The target was a MoaD/ThiS family protein from the Terrabacteria group. Its binding site combined an exposed strand surface with a short helix and the loops on either side. The binder was an antibody Fv, with residues numbered sequentially along each chain rather than by an antibody convention. All structures and changes in binding were computed, and none was verified experimentally.

Target sequence: MQIEVSIPSMLRDCTKGKVKFPLEAQMLDEAISQIIIDYPLLRVHLYTESGELRKHVLIFYNDESIAWLERLDIPLQAGDRIMVFQAVSGG

Starting design: VH: QVQLKESGPGLVAPSQSLSITCTVSGFSLTDYGVHWVRQPPGKGLEWLGIIFYEGKKLYDSALMSRLSISKDNSKSQVFLKMNSLQSTDTAMYYCASSKHLRGTRLDYWGQGTLVTVSA VL: DVLMTQTPLSLPVSLGDQASISCRSSQIFDDELDKLILEWYLQKPGQSPKLLIYKLSKLASGVPDRFSGSGSGTDFTLKISGVEAEDLGVYYCFQRVYESGTFGGGTQLEIK

Here is the predicted structure of the unmutated complex.
């Protein structure tokens, strides 16, 4: 399945200038891993050294944060989106 | 139609444990998660946690050491347990769910059950 | 952990007035993220809460179009154009972007 991935514009240097790009994957968990395989420079910005997602990094699958999904081994459908966000303190 | 109904002990002594049952109908607990929310008298809503359709759980971080959510799919029941009760745990307790996003919205609510923590 | 602060605490109105209720997040979110996470609930007197608005601005089923939601960054607003008696109650903003859900403190809409 080809899906659309978006990342924060601040990280576009990690993705060869692309803020949005297509990704080929069958399952959501594979797709999330594939983003880092395709663009290894993203890893340090999204994950801690221990491999945990950074606290202010959010990954959404369509309308839901992956933290609110029961499981990540779900089949992708055409037109699905994965969106990476970074939240910052409002003050 | 989707319905949720809470049943609890009413009055509970401090330091004891609370157990509340949410009975659901109109959907299967194998397909949808259920939230717990409470409201102290005269105060705002406080989200407590969720149990997802295959048993994943999220809890409010401040309460997670005292909370346990479980369910019995065959009885269509979700259970909230809270240990070490204090008077500040006096509240109306609600369960809530949705047919959207496997139950992660809160567009169906029970009527609530009041639990009073008093000596 | 996100703190959601609502203002005002109490909003007295006359029927037919325009009302505006504010919700402020302790964290700045992307405009696209706001369109995914922000919800509003109404609790009428003596009733359980009901979903009013989801995905920042989308009306839940049966909600009249005098309600609208908007916002960006840290600031979110619920507006009612022409308050009716059935609109009275307590309004809560809500988000569940991290591993927990957070309600705002509530705004009571009441008659002057």
């Amino acid at each position: 399945m080809q899906i659309e991935v978006s990342i924060p514009s601040m990280l576009r240097d990690c993705t060869k200038g692309k803020v949005k790009f297509p990704l080929e994957a069958q399952m959501l968990d594979e797709a999330i891993s594939q983003i880092i395989i395709d663009y290894p420079l993203l890893r340090v910005h999204l994950y801690t050294e221990s491999g945990e997602l950074r606290k202010h990094v959010l990954i959404f699958y369509n309308d839901e944060s992956i933290a609110w999904l029961e499981r990540l081994d779900i089949p992708l459908q055409a037109g699905d989106r994965i969106m990476v966000f970074q939240a910052v303190s409002g003050g | 139609q989707v319905q949720l109904k809470e049943s609890g002990p009413g009055l509970v002594a401090p330091s004891q444990s609370l157990s509340i049952t949410c009975t659901v109908s109109g959907f299967s607990l194998t397909d949808y998660g259920v939230h717990w929310v409470r409201q102290p008298p005269g105060k705002g809503l406080e989200w407590l946690g969720i149990i997802f359709y295959e048993g994943k759980k999220l809890y409010d971080s401040a309460l997670m050491s005292r909370l346990s959510i479980s369910k019995d799919n065959s009885k269509s029941q979700v259970f909230l347990k809270m240990n070490s009760l204090q008077s500040t745990d006096t509240a109306m307790y609600y369960c809530a769910s949705s047919k959207h996003l496997r139950g992660t919205r809160l567009d169906y609510w029970g009527q609530g059950t009041l639990v009073t923590v008093s000596a | 952990d996100v703190l959601m602060t609502q203002t005002p605490l109490s909003l007295p109105v006359s029927l037919g007035d325009q009302a505006s209720i504010s919700c402020r997040s302790s964290q700045i979110f992307d405009d696209e993220l706001d369109k995914l996470i922000l919800e509003w609930y109404l609790q009428k007197p003596g009733q359980s809460p009901k979903l009013l608005i989801y995905k920042l601005s989308k009306l839940a089923s049966g909600v009249p179009d005098r309600f609208s939601g908007s916002g960006s960054g840290t600031d979110f607003t619920l507006k009612i154009s022409g308050v009716e008696a059935e609109d009275l109650g307590v309004y809560y903003c809500f988000q569940r972007v991290y591993e927990s859900g957070t309600f705002g403190g509530g705004t009571q809409l009441e008659i002057k």

In the starting model, both chains surrounded target W68 in the helix. Heavy CDR-H2 held target E70, while the light chain covered the strand residues L58, F60, M83 and F85 and reached the target's tail. The best design at any point served as the template, beginning with this one.

## Trial 1: heavy 54, 58 and 103, light 58

The mutations were heavy E54->K/L58->R/G103->S and light K58->N. In CDR-H2, E54 had contacted target E70 and formed a salt bridge with R71, and L58 had packed on W68. The other two had no steady contact. With these mutations present, the binder's hold was predicted to loosen greatly.

Heavy K54 placed a positive charge beside target R71, and heavy R58 left W68 for A67. Heavy H35 also lost contact with W68. Repulsion and poorer packing on the tryptophan were both plausible causes.

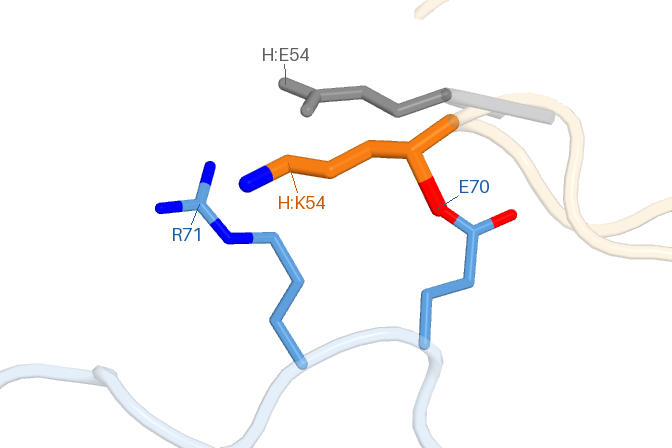
Heavy E54->K beside target E70 and R71, with the old side chain gray, the new one orange and target residues blue. Here and below, any dashes link polar atoms that lie close in one sampled model; the discussion ignores those that don't recur across predictions.

## Trial 2: heavy 55, light 28, 30 and 98

This trial combined heavy G55->S with light I28->V/D30->G/Y98->Q. Heavy G55 had bonded to target E70 through its backbone. Light I28 had lain along target V88 to G90, D30 against F85, and Y98 against L58, with a backbone bond to W68. The calculations suggested essentially unchanged binding, and the template was retained.

Light V28 covered less of the tail, G30 left F85, and Q98 exchanged its packing for a hydrogen bond to the backbone of target K55. Positions 55, 28 and 98 kept their backbone bonds, which may explain the tolerance.

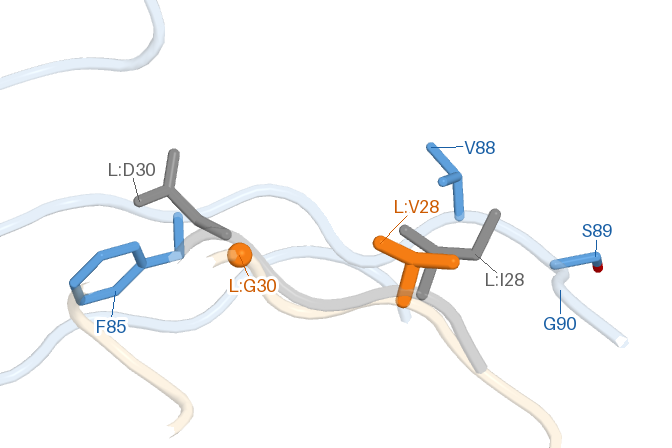
Light I28->V/D30->G near target F85, V88, S89 and G90.

## Trial 3: heavy 35

Heavy H35->L replaced a CDR-H1 residue that packed on target W68. The change was predicted to hurt binding severely.

The variant could not be placed reliably on the target. A branched leucine may have been a poor substitute for a flat, polar ring beside the indole.

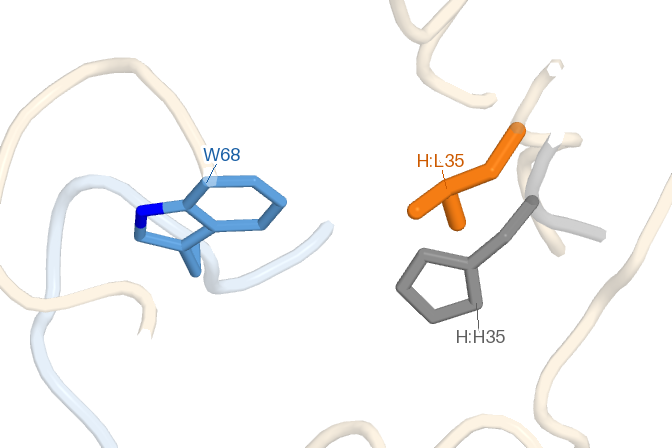
Heavy H35->L with target W68.

## Trial 4: heavy 53 and 56, light 100

The mutations were heavy Y53->F/K56->R and light S100->G. Both heavy residues had packed on and bonded to target E70, and K56 also bonded to the backbone of A67 and L69. Light S100 only grazed W68. Predicted affinity fell sharply.

Heavy R56 reproduced the lysine's contacts, but the backbone bonds to E70 from heavy positions 53 and 55 disappeared. Even conservative substitutions seemed able to disturb the loop's grip on this glutamate.

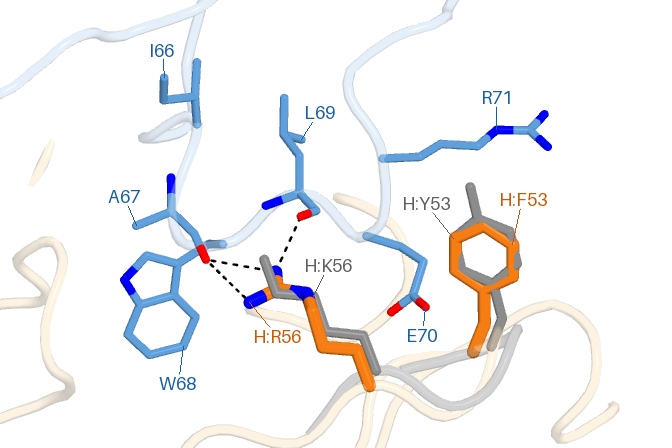
Heavy Y53->F/K56->R near target I66 to R71.

## Trial 5: light 33, 98 and 101

Light L33->F/Y98->R/G101->H altered two loops. In CDR-L1, L33 had packed on target F60 and F85. In CDR-L3, Y98 had contacted target L58 and W68, and G101 lay at the edge of W68. This variant was predicted to bind far worse than the template.

No dependable complex emerged. Added bulk at 33 or 101, or a charge beside hydrophobic target L58, could each have been responsible.

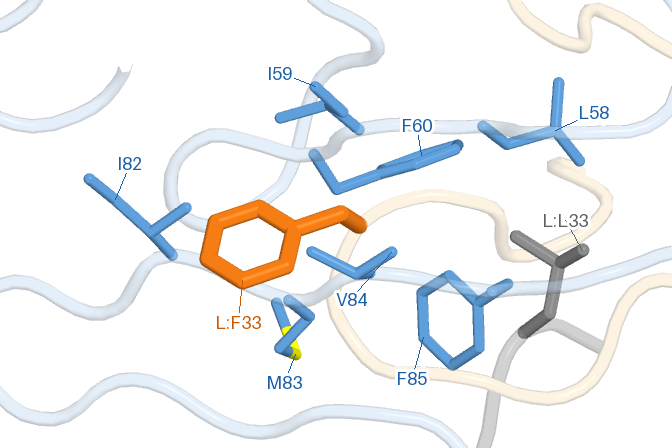
Light L33->F laid onto the earlier pose, near target L58, F60, M83 and F85.

## Trial 6: light 96

Light R96->N replaced a CDR-L3 residue that formed a salt bridge with target E64, packed on W68 and bonded to it through the backbone. Our calculations indicated that the mutation strongly disfavored complex formation.

The binding geometry became uncertain. Asparagine is short and neutral, so it probably could neither pair with the glutamate nor cover the indole as arginine had.

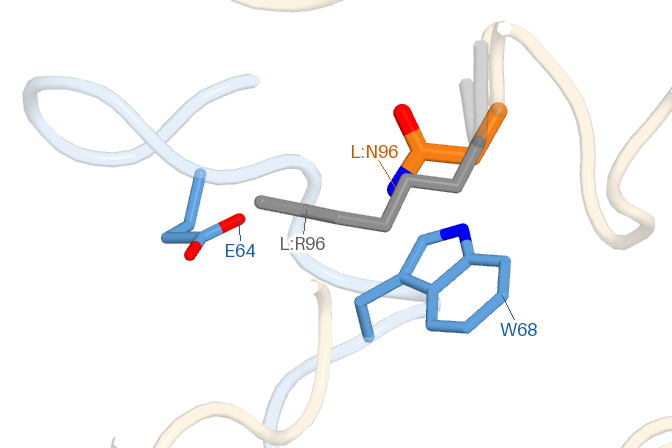
Light R96->N with target E64 and W68.

## Trial 7: heavy 53 and 54, light 32 and 36

Heavy Y53->K/E54->G was combined with light E32->Y/L36->D. The heavy pair had held target E70, with E54 also paired to R71. Light E32 had touched F85, and L36 had covered F60, M83 and F85. The modelled hold on the target became much weaker.

The binder shifted. Heavy K53 scarcely reached E70, and G54 lost the salt bridge. Light Y32 stayed on F85, but D36 left the hydrophobic patch for target D63, an unpromising neighbor for another acid. Losses in both chains probably contributed.

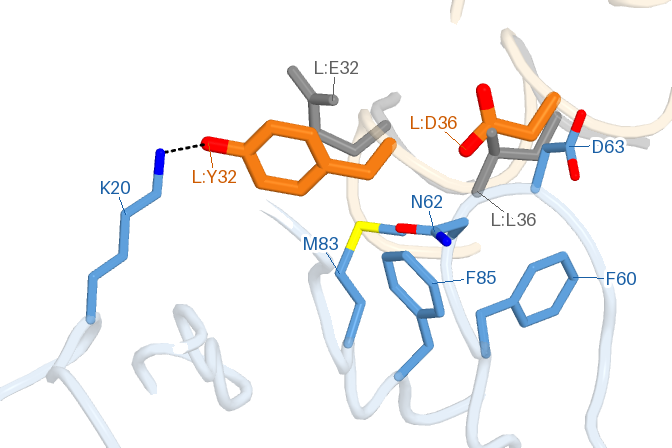
Light E32->Y/L36->D near target F60, N62, D63, M83 and F85.

## Trial 8: heavy 52

Heavy F52->Y added a hydroxyl to the CDR-H2 ring that packed on target W68 and E70. The prediction pointed to poorer binding.

The tyrosine kept that packing and bonded to the backbone of W68, but heavy G55 lost its bond to E70. The new interaction apparently came at the expense of the loop's fit.

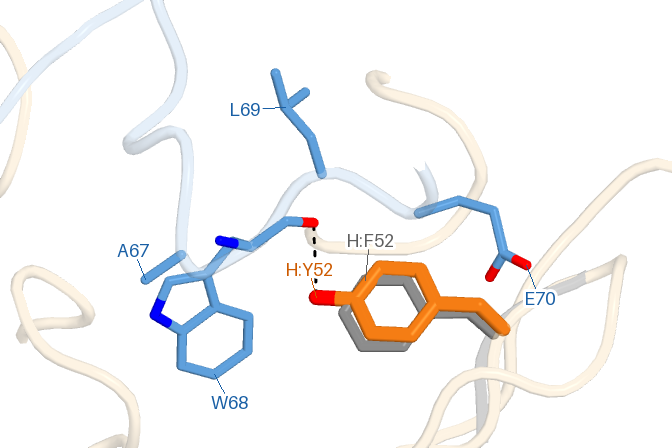
Heavy F52->Y near target A67, W68, L69 and E70.

## Trial 9: light 28, 29 and 96

The mutations were light I28->F/F29->D/R96->Q. I28 had followed the target's tail, F29 had packed on target L58 and A87, and R96 had engaged E64 and W68. Together they were predicted to damage binding heavily.

There was no trustworthy pose to inspect. Losing the arginine may have been enough, given trial 6, although an aspartate facing nonpolar residues was another likely liability.

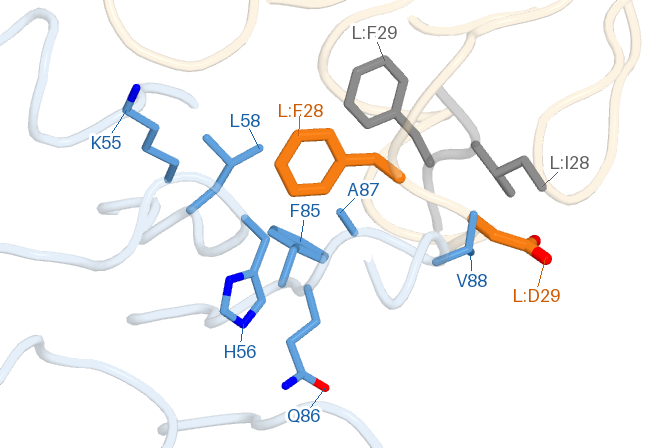
Light I28->F/F29->D near target L58, F85, A87 and V88.

## Trial 10: heavy 52

Heavy F52->W enlarged the ring lying against target W68 and E70. Computed affinity went down.

Like tyrosine, tryptophan bonded to the backbone of W68, and again a backbone bond to E70 was lost, this time from heavy Y53. A new salt bridge between light E32 and target R81 did not make up the difference. Phenylalanine, smaller and without a donor, seemed to suit this position best of the three.

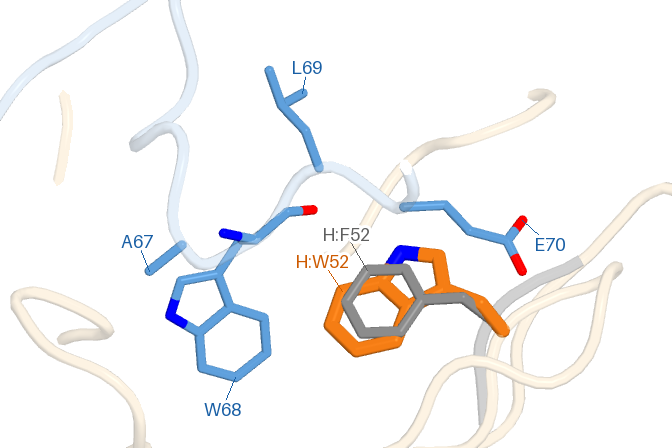
Heavy F52->W near target A67, W68, L69 and E70.

## Trial 11: heavy 58, light 28, 37 and 101

Heavy L58->Y accompanied light I28->V/I37->F/G101->A. Heavy L58 had packed on target W68, which light G101 brushed. Light I28 had contacted the tail, and I37 had rested on F60. The variant fell far below the template in predicted binding.

Its position on the target was unresolved. Since V28 had been tolerated in trial 2, crowding by the three larger side chains was the likelier explanation.

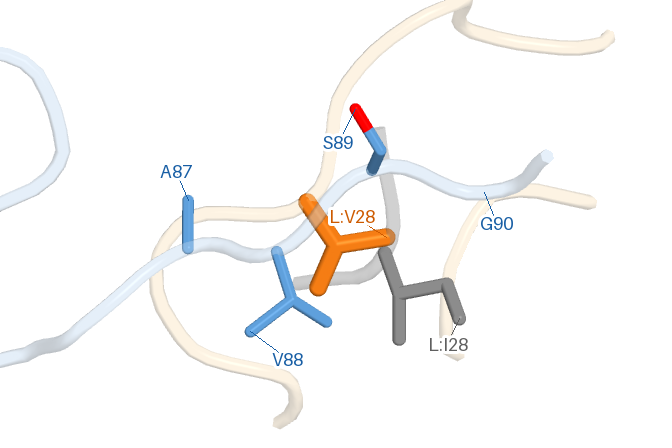
Light I28->V laid onto the earlier pose, beside target A87 to G90.

## Trial 12: heavy 100

Heavy H100->E changed a CDR-H3 residue with no steady target contact. Our calculations indicated that it favored complex formation, and the variant became the template.

The glutamate made no steady contact either, so the contacts did not explain the gain. An indirect effect on loop shape or electrostatics was possible.

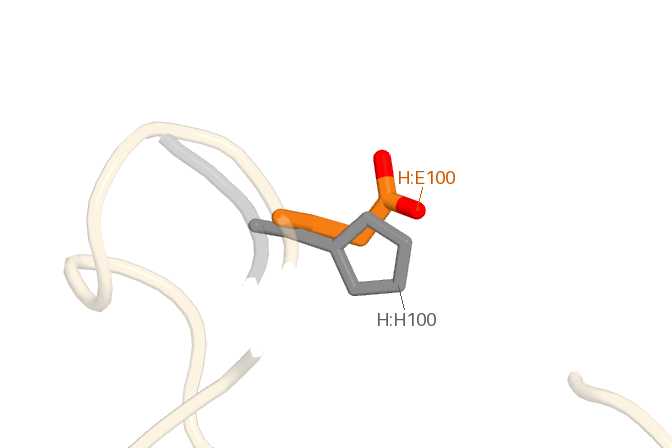
Heavy H100->E, with no target residue close enough to be drawn.

## Trial 13: light 30, 34 and 35

Light D30->P/D34->S/K35->E lay within CDR-L1, where only D30 of the three had steadily touched the target, at F85. The binder's hold was predicted to tighten, and all three mutations were carried forward.

P30 packed on F85, while S34 and E35 made no lasting contact. A nonpolar proline plausibly suited the aromatic ring better than aspartate and may have stiffened the loop, but its contribution was not isolated.

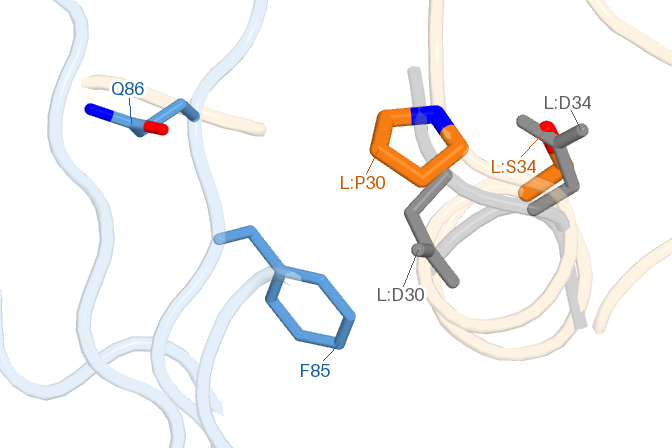
Light D30->P/D34->S near target F85 and Q86.

## Trial 14: light 99

Light E99->P replaced a CDR-L3 residue in marginal contact with target A67 and W68. The calculations suggested much poorer binding.

P99 gained a backbone bond to W68, and its neighbors made new contacts. However, light R96 no longer packed on W68, light V97 left target L58, and heavy Y53 lost its bond to E70. In this template, proline appeared to rearrange CDR-L3 at the cost of more useful interactions.

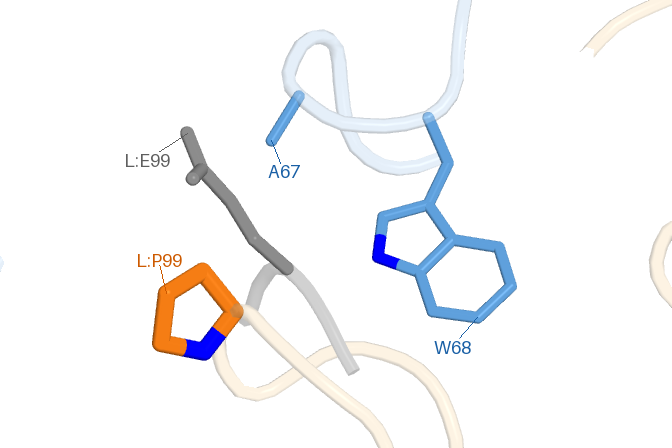
Light E99->P beside target A67 and W68.

## Trial 15: heavy 50, light 33, 36 and 100

The mutations were heavy I50->F and light L33->Y/L36->F/S100->K. Heavy I50 had packed on target W68, with light S100 at its margin. Both leucines had covered F60 and F85, with L33 also reaching L58 and L36 reaching D63 and M83. The change was predicted to hurt binding considerably.

Heavy F50 remained on W68, and light K100 stayed peripheral. Light Y33 bonded to the backbone of M83 but left target L58, F36 left F85, and heavy K56 lost its bond to A67. The larger rings may have fitted less well, though the contacts only partly explained so large a loss.

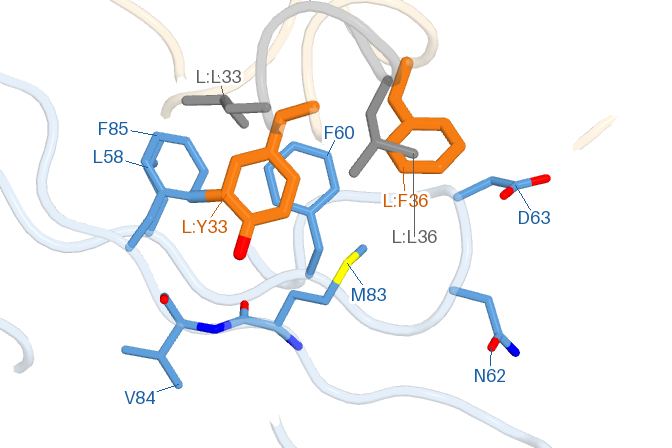
Light L33->Y/L36->F near target L58, F60, D63, M83 and F85.

## Trial 16: heavy 54, light 36, 37 and 99

Heavy E54->L was combined with light L36->P/I37->P/E99->P. Heavy E54 had paired with target R71 but also lay near the like-charged E70. Light L36 had contacted F60, D63, M83 and F85, I37 had packed on F60, and E99 had grazed A67 and W68. Predicted affinity rose, and this variant became the template.

Heavy L54 kept the backbone bond and packed on E70 and R71, probably relieving repulsion, while heavy G55 regained its bond to E70. Light P36 and P37 largely withdrew, P30 reached F60, and P99 packed on target L58 and A67. Heavy H35 left W68, and heavy T104 lost its bond to E64. Because E99->P alone had been unfavorable, its effect either depended on the accompanying mutations or was outweighed by them.

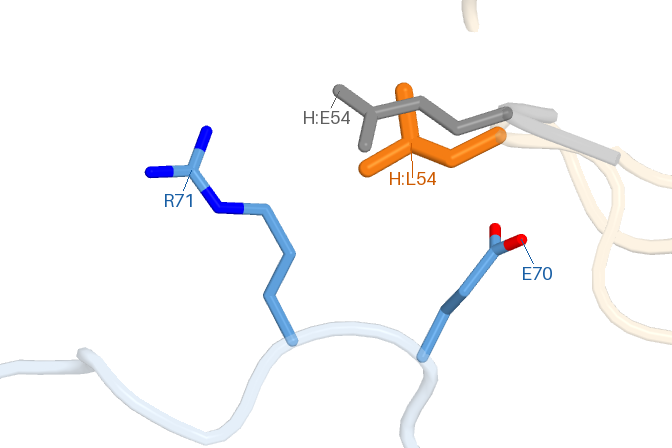
Heavy E54->L beside target E70 and R71, with the old binder laid onto the new pose.

## The resulting design

The best design came from trial 16 and carried heavy E54->L/H100->E and light D30->P/D34->S/K35->E/L36->P/I37->P/E99->P. It was predicted to bind far better than the start, with a confidently modelled interface.

Final design: VH: QVQLKESGPGLVAPSQSLSITCTVSGFSLTDYGVHWVRQPPGKGLEWLGIIFYLGKKLYDSALMSRLSISKDNSKSQVFLKMNSLQSTDTAMYYCASSKELRGTRLDYWGQGTLVTVSA VL: DVLMTQTPLSLPVSLGDQASISCRSSQIFPDELSEPPLEWYLQKPGQSPKLLIYKLSKLASGVPDRFSGSGSGTDFTLKISGVEAEDLGVYYCFQRVYPSGTFGGGTQLEIK

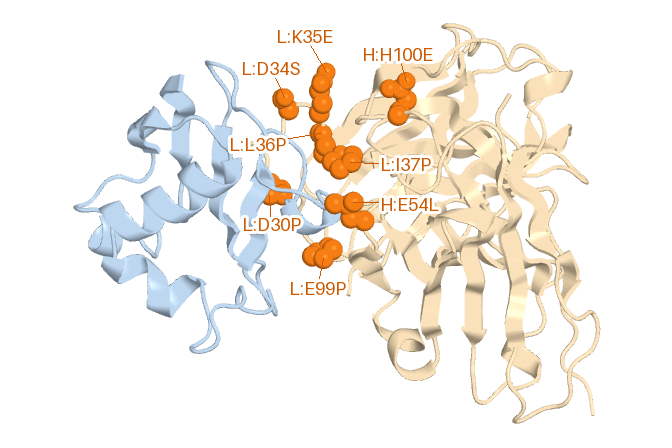
The final complex, with the target pale blue, the binder pale orange and side chains that differ from the start as orange spheres.

## What the target favored

The predictions favored enclosing target W68 with heavy W47, I50, F52, L58 and T104 and light R96. Light position 96 called for a long, positive side chain that also reached target E64. Target E70 was best held by the CDR-H2 backbone from heavy 53 to 56, with phenylalanine at 52. Leucine served at heavy 54, so the salt bridge to R71 was dispensable.

On the strands, the models favored compact nonpolar residues: light P30, L33 and V97 over target F60, M83 and F85, and P99 alongside Y98 at target L58. Light S34 supplied a small polar partner for target D63, and the original contacts with the tail were not retained.

The predictions argued against neutral amides at light 96, leucine at heavy 35, larger hydrogen-bonding rings at heavy 52, and introducing proline at light 99 on its own. Less certainly, since these came in combinations, they also disfavored a positive charge beside target R71 and extra aromatic bulk against W68 or F60.